Substitutions in a nanobody against an anti-sigma factor antagonist

The starting design was a 114-residue nanobody modelled against an anti-sigma factor antagonist from Bacillaceae.

Target sequence: MNILIDVRDLNDSKYVTIRGEIDVYTAPELKEQLLPISEMEKVNMIVDLRGVSYLDSTGLGVFIGIFKNVQKNHGEFKLVGLSERLERLFSITGLSEIMTIERKLEGELT

Starting nanobody: QVQLVESGGGLVQAGGSLRLSCAASGSIAGMALMGWYRQAPGKQRELVAAITSSGDTVYADSVKGRFTLSRDNAKNTVYLQMNSLKPEDTAVYYCNVLLSDSYWGQGTQVTVSS

Backbone model:
């Protein structure tokens, strides 16, 4: 029922790591933590989903809202580290044609 | 189970406008993500726009600035206002609830003549 959200500065980017399940019970906390970042002018926001085991339509709605805010503030928003299941989810919905999804993060640092 | 019925399509000249409606048989107030898709002959179905329960919207690049998606939860309806229509917007338009079992209806035909 809980998620772990870590935010760090990586070069000129806000790198967000999420672990757990994103659903109706956890989405409010996710939104609360990501919304301030999304409102930064020209933010480069990278969200790493490798630790995400479940994502439903409520969670997708949060990411859409965050993406909209980042674009409104002239930033960039990218999803990375998706499992095959999550990649298929974004492909089936068509959201992969609208949002930036990277299969492998080159030069990734931990 | 929610049933979705598209309407509002038709024949319109380039530069014209149409407003599509997606009426739901059940409440959409708790539906987190709804969207409009379109499929032209010989093409794959593509997402045109999506709207969250809070009203946040995203659009395909090909329609940004011309299409506006809105929802009226009291009427259980989602609207796609299409302005400055182009011949390449010609397609059958479908609405759906994203990430649920797909219940594709017959859609509504939009034909834009030059």
């Amino acid at each position: 029922m809980n998620i772990l959200i870590d935010v760090r500065d990586l070069n000129d980017s806000k790198y967000v790591t999420i672990r757990g399940e994103i659903d109706v019970y956890t989405a409010p906390e996710l939104k609360e933590q990501l919304l301030p970042i999304s409102e930064m002018e020209k933010v480069n926001m990278i969200v790493d989903l490798r630790g995400v085991s479940y994502l439903d339509s409520t969670g997708l709605g949060v990411f859409i809202g965050i993406f909209k805010n980042v674009q409104k503030n002239h930033g960039e928003f990218k999803l990375v580290g998706l499992s095959e299941r999550l990649e298929r989810l974004f492909s089936i919905t068509g959201l992969s044609e609208i949002m930036t999804i990277e299969r492998k993060l080159e030069g990734e640092l931990t | 189970q929610v049933q979705l019925v598209e309407s509002g399509g038709g024949l319109v000249q380039a530069g014209g406008s149409l407003r599509l409606s997606c009426a739901a048989s059940g409440s959409i107030a708790g539906m987190a993500l709804m969207g409009w898709y379109r499929q032209a002959p010989g093409k794959q179905r593509e997402l045109v726009a999506a709207i969250t329960s809070s009203g946040d919207t995203v659009y395909a690049d090909s329609v940004k600035g011309r299409f506006t998606l809105s929802r009226d939860n009291a009427k259980n309806t989602v609207y796609l206002q299409m302005n400055s229509l182009k011949p390449e917007d010609t397609a059958v338009y479908y609405c759906n609830v994203l990430l649920s079992d797909s219940y594709w209806g017959q859609g509504t035909q939009v034909t834009v003549s030059s």

All structures and binding outcomes here were computed, not measured. Numbering runs sequentially along each chain, without an antibody scheme.

The nanobody sat on a largely helical surface. In CDR1, A32 lay against target S57 and T58, and L33 against L60 and I64. In CDR2, T52, D56 and V58 covered the target stretch from G61 to K68, with V58 also reaching I98. Framework Y37 hydrogen-bonded to the backbone of target T93, while framework L47 rested on G94, L95 and I98. In CDR3, L98 met target L95, and L99 touched D56, S57, L60, L89 and T93.

Each mutant was built from and compared with the template, meaning the best design up to that point. Substitution positions always refer to the binder.

1. After L to N at position 33 and D to G at position 56, the interface was plausibly far less stable. Binder L33 had covered target L60 and I64, and binder D56 had lain against G65 and K68. The mutant could not be placed reliably. A polar amide probably suited that hydrophobic patch poorly, though removing the side chain at 56 may also have hurt.

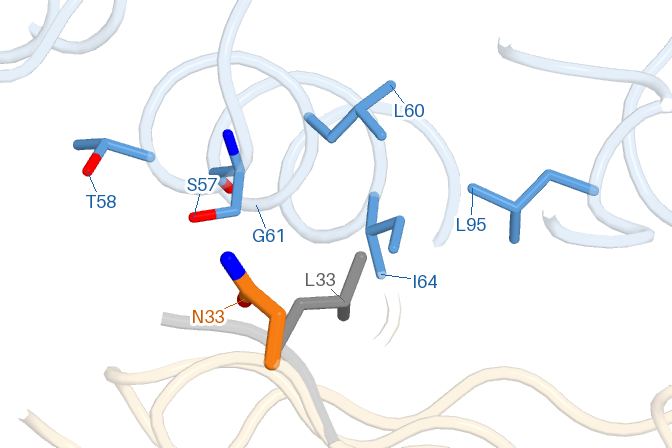
L to N at position 33, overlaid on the earlier pose near L60 and I64, with the old side chain gray, the new one orange and target residues blue. In every panel, a dashed line is a polar contact in that particular model; the description keeps to bonds found in a majority of the models.

2. This mutant had A to L at position 32, D to R at position 56 and L to N at position 99, and its predicted affinity fell sharply. No dependable binding mode emerged. Leucine may have crowded target S57 and T58 where alanine had fitted, arginine put a positive charge where target K68 had been, and asparagine replaced a nonpolar contact with target L60 and L89.

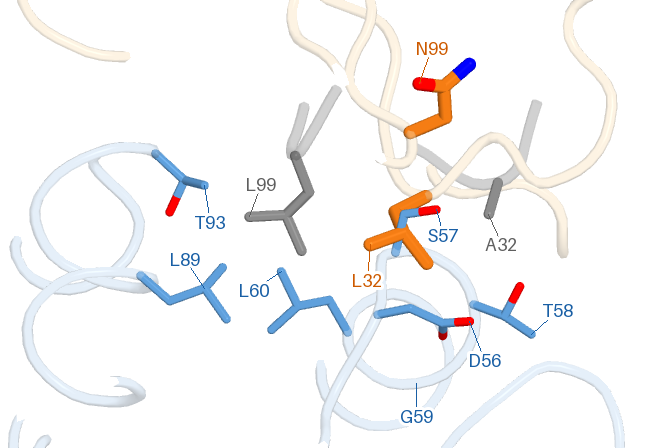
L to N at 99 and A to L at 32, overlaid on the earlier pose near target S57, T58, L60 and L89.

3. Given L to I at position 33 and S to M at position 102, the mutant was expected to surpass the template in binding. Position 33 moved from target L60 and I64 to S57 and L60. Binder S102 had made no lasting contact, whereas methionine reached target I92 and T93. That added nonpolar packing was a reasonable explanation, although neither substitution was tested alone. Both were carried forward.

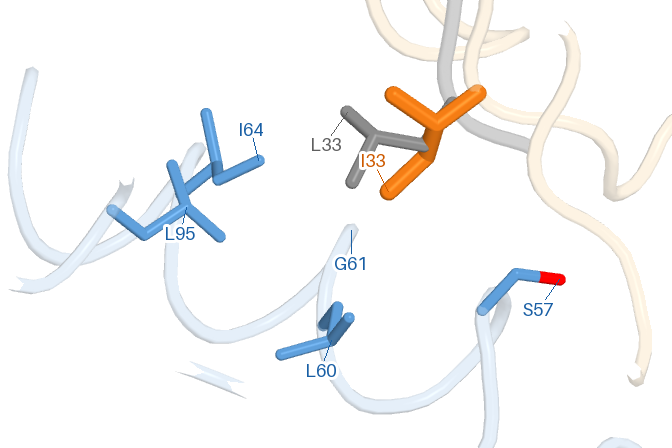
L to I at position 33, near target S57, L60 and I64.

4. With T to A at position 57 and V to S at position 58, the interface was plausibly much less stable. In the template, binder T57 hydrogen-bonded to target K68, and V58 sat against F67 and I98. The mutant's placement was uncertain, perhaps because serine offered too little hydrophobic surface to those two residues.

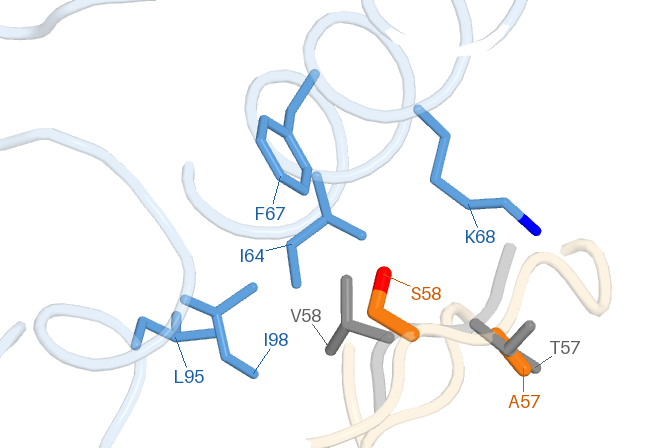
V to S at 58 and T to A at 57, overlaid on the earlier pose near target F67, K68 and I98.

5. The binder was modified by I to D at position 33 and V to I at position 58, and its computed affinity dropped steeply. No trustworthy pose was found. Burying a carboxylate against target L60, where I33 had been, would be costly and seemed the likelier cause. The extra carbon near target F67 and I98 could not be judged separately.

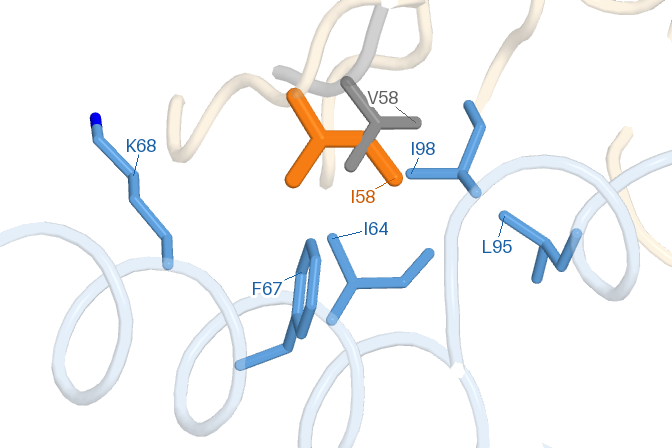
V to I at position 58, near target I64, F67 and I98.

6. Given M to I at position 31 and M to V at position 102, the mutant was expected to fall far short of the template. Binder M31 had touched target V24 and made a backbone hydrogen bond to S57, while M102 had reached I92 and T93. The new complex was poorly defined. Both replacements were shorter and branched near the backbone, so lost reach or awkward shape may have mattered.

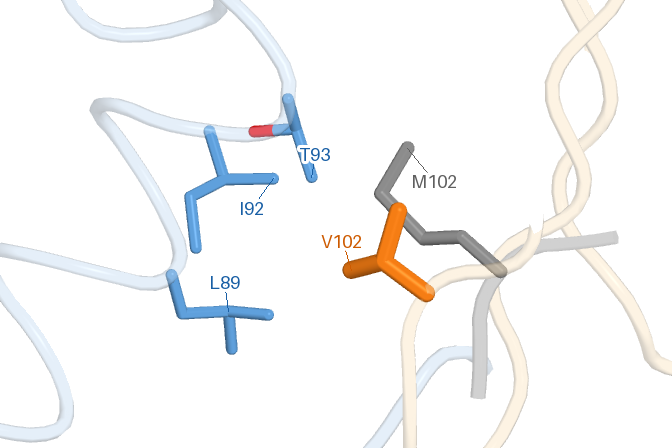
M to V at position 102, near target L89, I92 and T93.

7. After M to S at position 31, T to I at position 57 and L to S at position 99, the interface was plausibly more stable. Binder S31 gave up target V24 but kept the backbone bond to S57, added hydrogen bonds to S57 and T58, and nestled against T58. A small hydroxyl appeared to suit this polar spot. Binder I57 bonded to target K68 through its backbone, and V58 gained contact with K68 too. Position 99 only grazed target S57, both in the template and afterward. All three substitutions were kept, with the credit undivided.

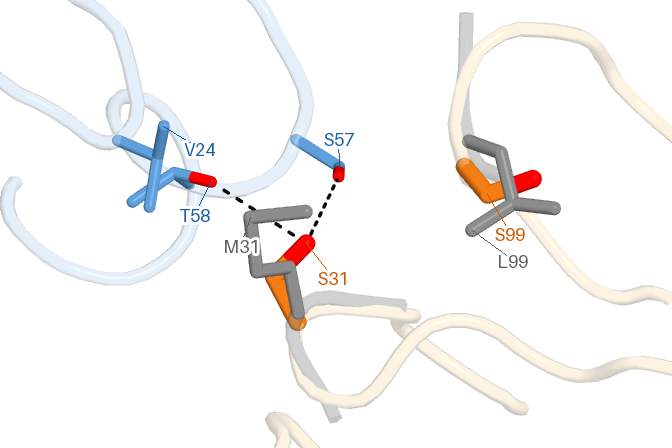
M to S at 31 and L to S at 99, with target V24, S57 and T58.

8. This mutant carried I to T at position 57, S to E at position 99 and M to T at position 102, and predicted affinity fell a long way. Position 57 lost its backbone bond to target K68, and T102 no longer held I92 and T93. Position 99 stayed marginal. Binder S31 also lost its backbone bond to target S57, and V58 its contact with K68, suggesting a loosening across the interface.

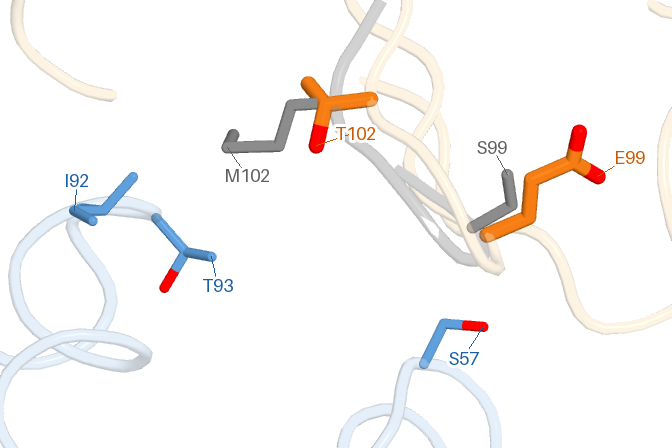
M to T at 102 and S to E at 99, with target S57, I92 and T93.

9. Given D to I at position 56 and L to W at position 98, the mutant was expected to bind far more weakly than the template. Position 56 still lay on target G65. Binder L98 had only brushed the target, whereas tryptophan pressed against its D56, S57, L60 and L89. However, binder V58 came off target F67. The bulky ring may have shifted the nanobody, gaining local contact at the expense of overall fit.

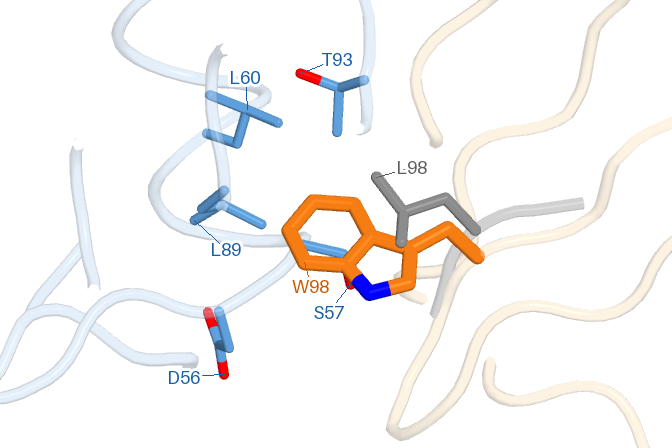
L to W at position 98, near target D56, S57, L60 and L89.

10. After S to D at position 31 and S to R at position 100, the interface was plausibly about as stable as before. Binder D31 kept the hydrogen bond and packing with target T58, but lost the bonds to S57 and approached the like charge of target D56. Position 100 made no consistent contact either way. The contacts did not explain why these losses were tolerated, and the template stayed unchanged.

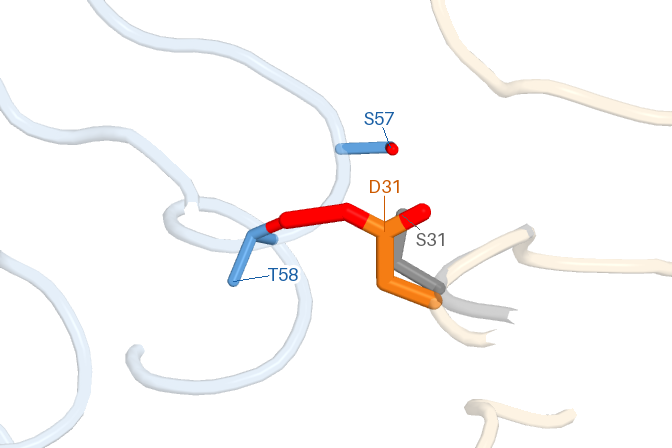
S to D at position 31, beside target S57 and T58.

11. The substitutions were T to L at position 52, D to W at position 56 and S to Q at position 99, and modelled affinity fell heavily. The mutant had no convincing placement. Binder T52 had fitted against target G61 and I64, D56 against G65, and S99 had hardly touched. Glycines let a partner come very close to a helix, so larger side chains there may have pushed CDR2 away.

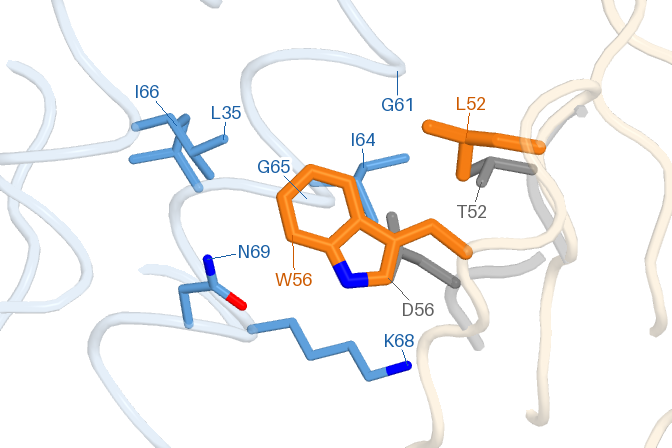
D to W at 56 and T to L at 52, near target G61, I64, G65 and K68.

12. Given Y to T at position 59 and S to K at position 100, the mutant was expected to outdo the template in binding. Position 59 only skimmed target I98 before and after, position 100 stayed without stable contact, and binder V58 lost its contact with target K68. The contacts therefore did not account for the gain. Both substitutions entered the template.

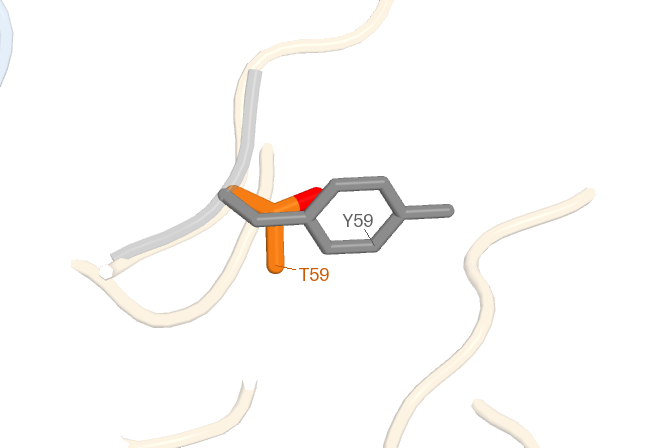
Y to T at position 59, with no target residue close enough to be drawn.

13. With S to T at position 31 and L to R at position 98, the interface was plausibly far less stable. The mutant could not be positioned with confidence. Threonine added a methyl where binder S31 had bonded to target S57 and T58. Arginine brought bulk and charge where L98 had lightly met target S57, L60 and T93, probably a poor match for that partly nonpolar surface.

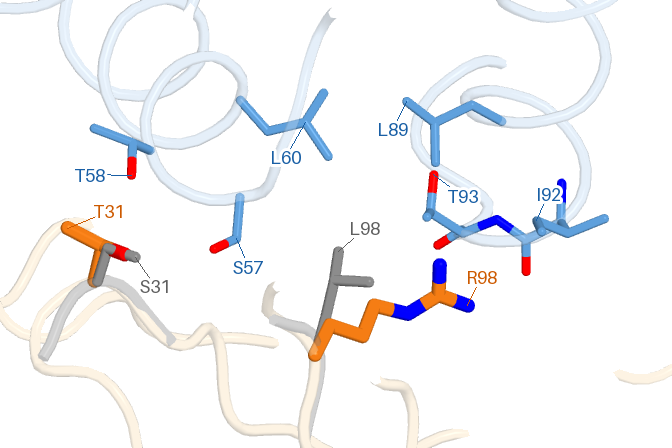
L to R at 98 and S to T at 31, overlaid on the earlier pose near target S57, T58, L60 and T93.

14. The binder received S to R at position 31 and S to N at position 99, and its predicted affinity fell. R31 reached target V24 and kept the backbone bond to S57, but lost serine's other bonds to S57 and T58. Binder N99 went from a glancing contact to a backbone-to-backbone bond with target S57, while V58 left target F67. The losses apparently outweighed the gains.

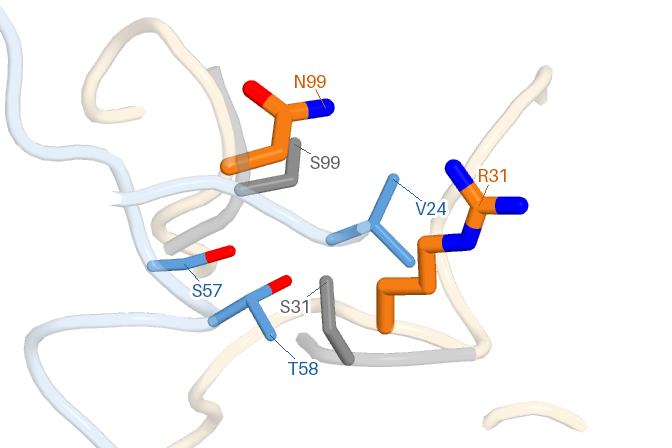
S to R at 31 and S to N at 99, with target V24, S57 and T58.

15. Given I to V at position 33 and V to D at position 58, the mutant was expected to bind much less well than the template. No reliable pose resulted. Valine shortened the side chain facing target S57 and L60, but the more likely problem was aspartate's charge against hydrophobic target F67 and I98.

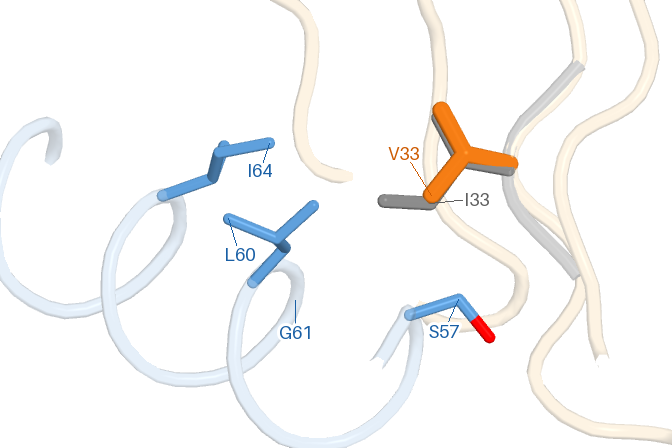
I to V at position 33, overlaid on the earlier pose near target S57 and L60.

16. After S to T at position 31 and V to L at position 58, the interface was plausibly less stable. Binder T31 kept the backbone bond to target S57 and the packing on T58, but lost serine's other hydrogen bonds. Binder L58 added target I64 to F67 and I98. That extra contact evidently did not compensate, and leucine's own effect remained unknown.

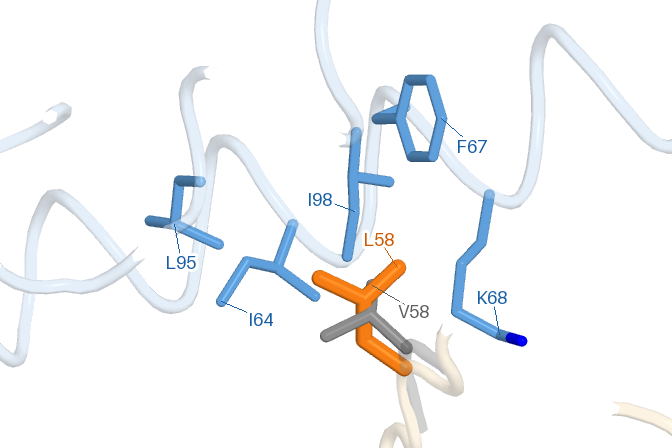
V to L at position 58, near target I64, F67 and I98.

17. This mutant combined I to L at position 33, S to N at position 99 and M to S at position 102, and its computed affinity declined. Position 33 traded target S57 and L60 for I64, S102 let go of I92 and T93, and position 99 remained peripheral. Binder S31 also lost a hydrogen bond to target S57. Undoing both substitutions from mutant 3 supported their joint value, though N99 complicated the comparison.

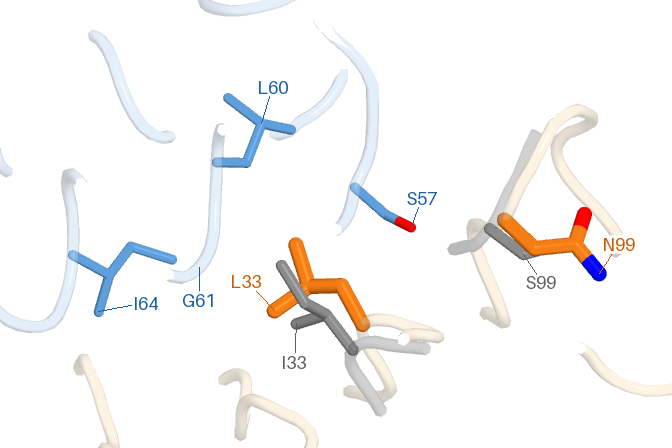
I to L at 33 and S to N at 99, with target S57, L60 and I64.

The best design overall was mutant 12, which had a confidently modelled interface and was predicted to bind far better than the start. It carried S31, I33, I57, T59, S99, K100 and M102.

Final nanobody: QVQLVESGGGLVQAGGSLRLSCAASGSIAGSAIMGWYRQAPGKQRELVAAITSSGDIVTADSVKGRFTLSRDNAKNTVYLQMNSLKPEDTAVYYCNVLSKDMYWGQGTQVTVSS

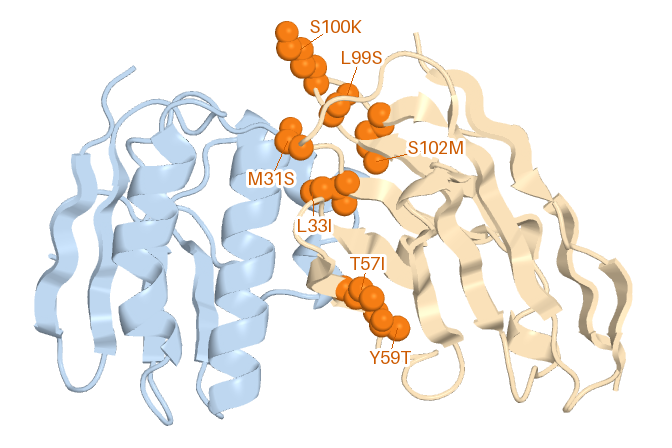
The final complex, with the target pale blue, the binder pale orange and side chains that differ from the start as orange spheres.

For this target, the predictions favored a small hydrogen-bonding serine at binder position 31, facing target S57 and T58, together with three nonpolar contacts: I33 on target L60, V58 on F67 and I98, and a long M102 on I92 and T93. They also favored compact T52 and D56 over target G61 and G65, and a backbone bond from binder I57 to target K68. Framework Y37 and L47, never varied, completed the interface at target T93, G94 and I98.

The predictions went against mutants with polar or charged residues at binder positions 33 or 58, extra bulk at 52, 56 or 98, or shorter side chains at 102. Because substitutions always came in groups, these preferences were inferences, and added contacts alone did not guarantee stronger predicted binding.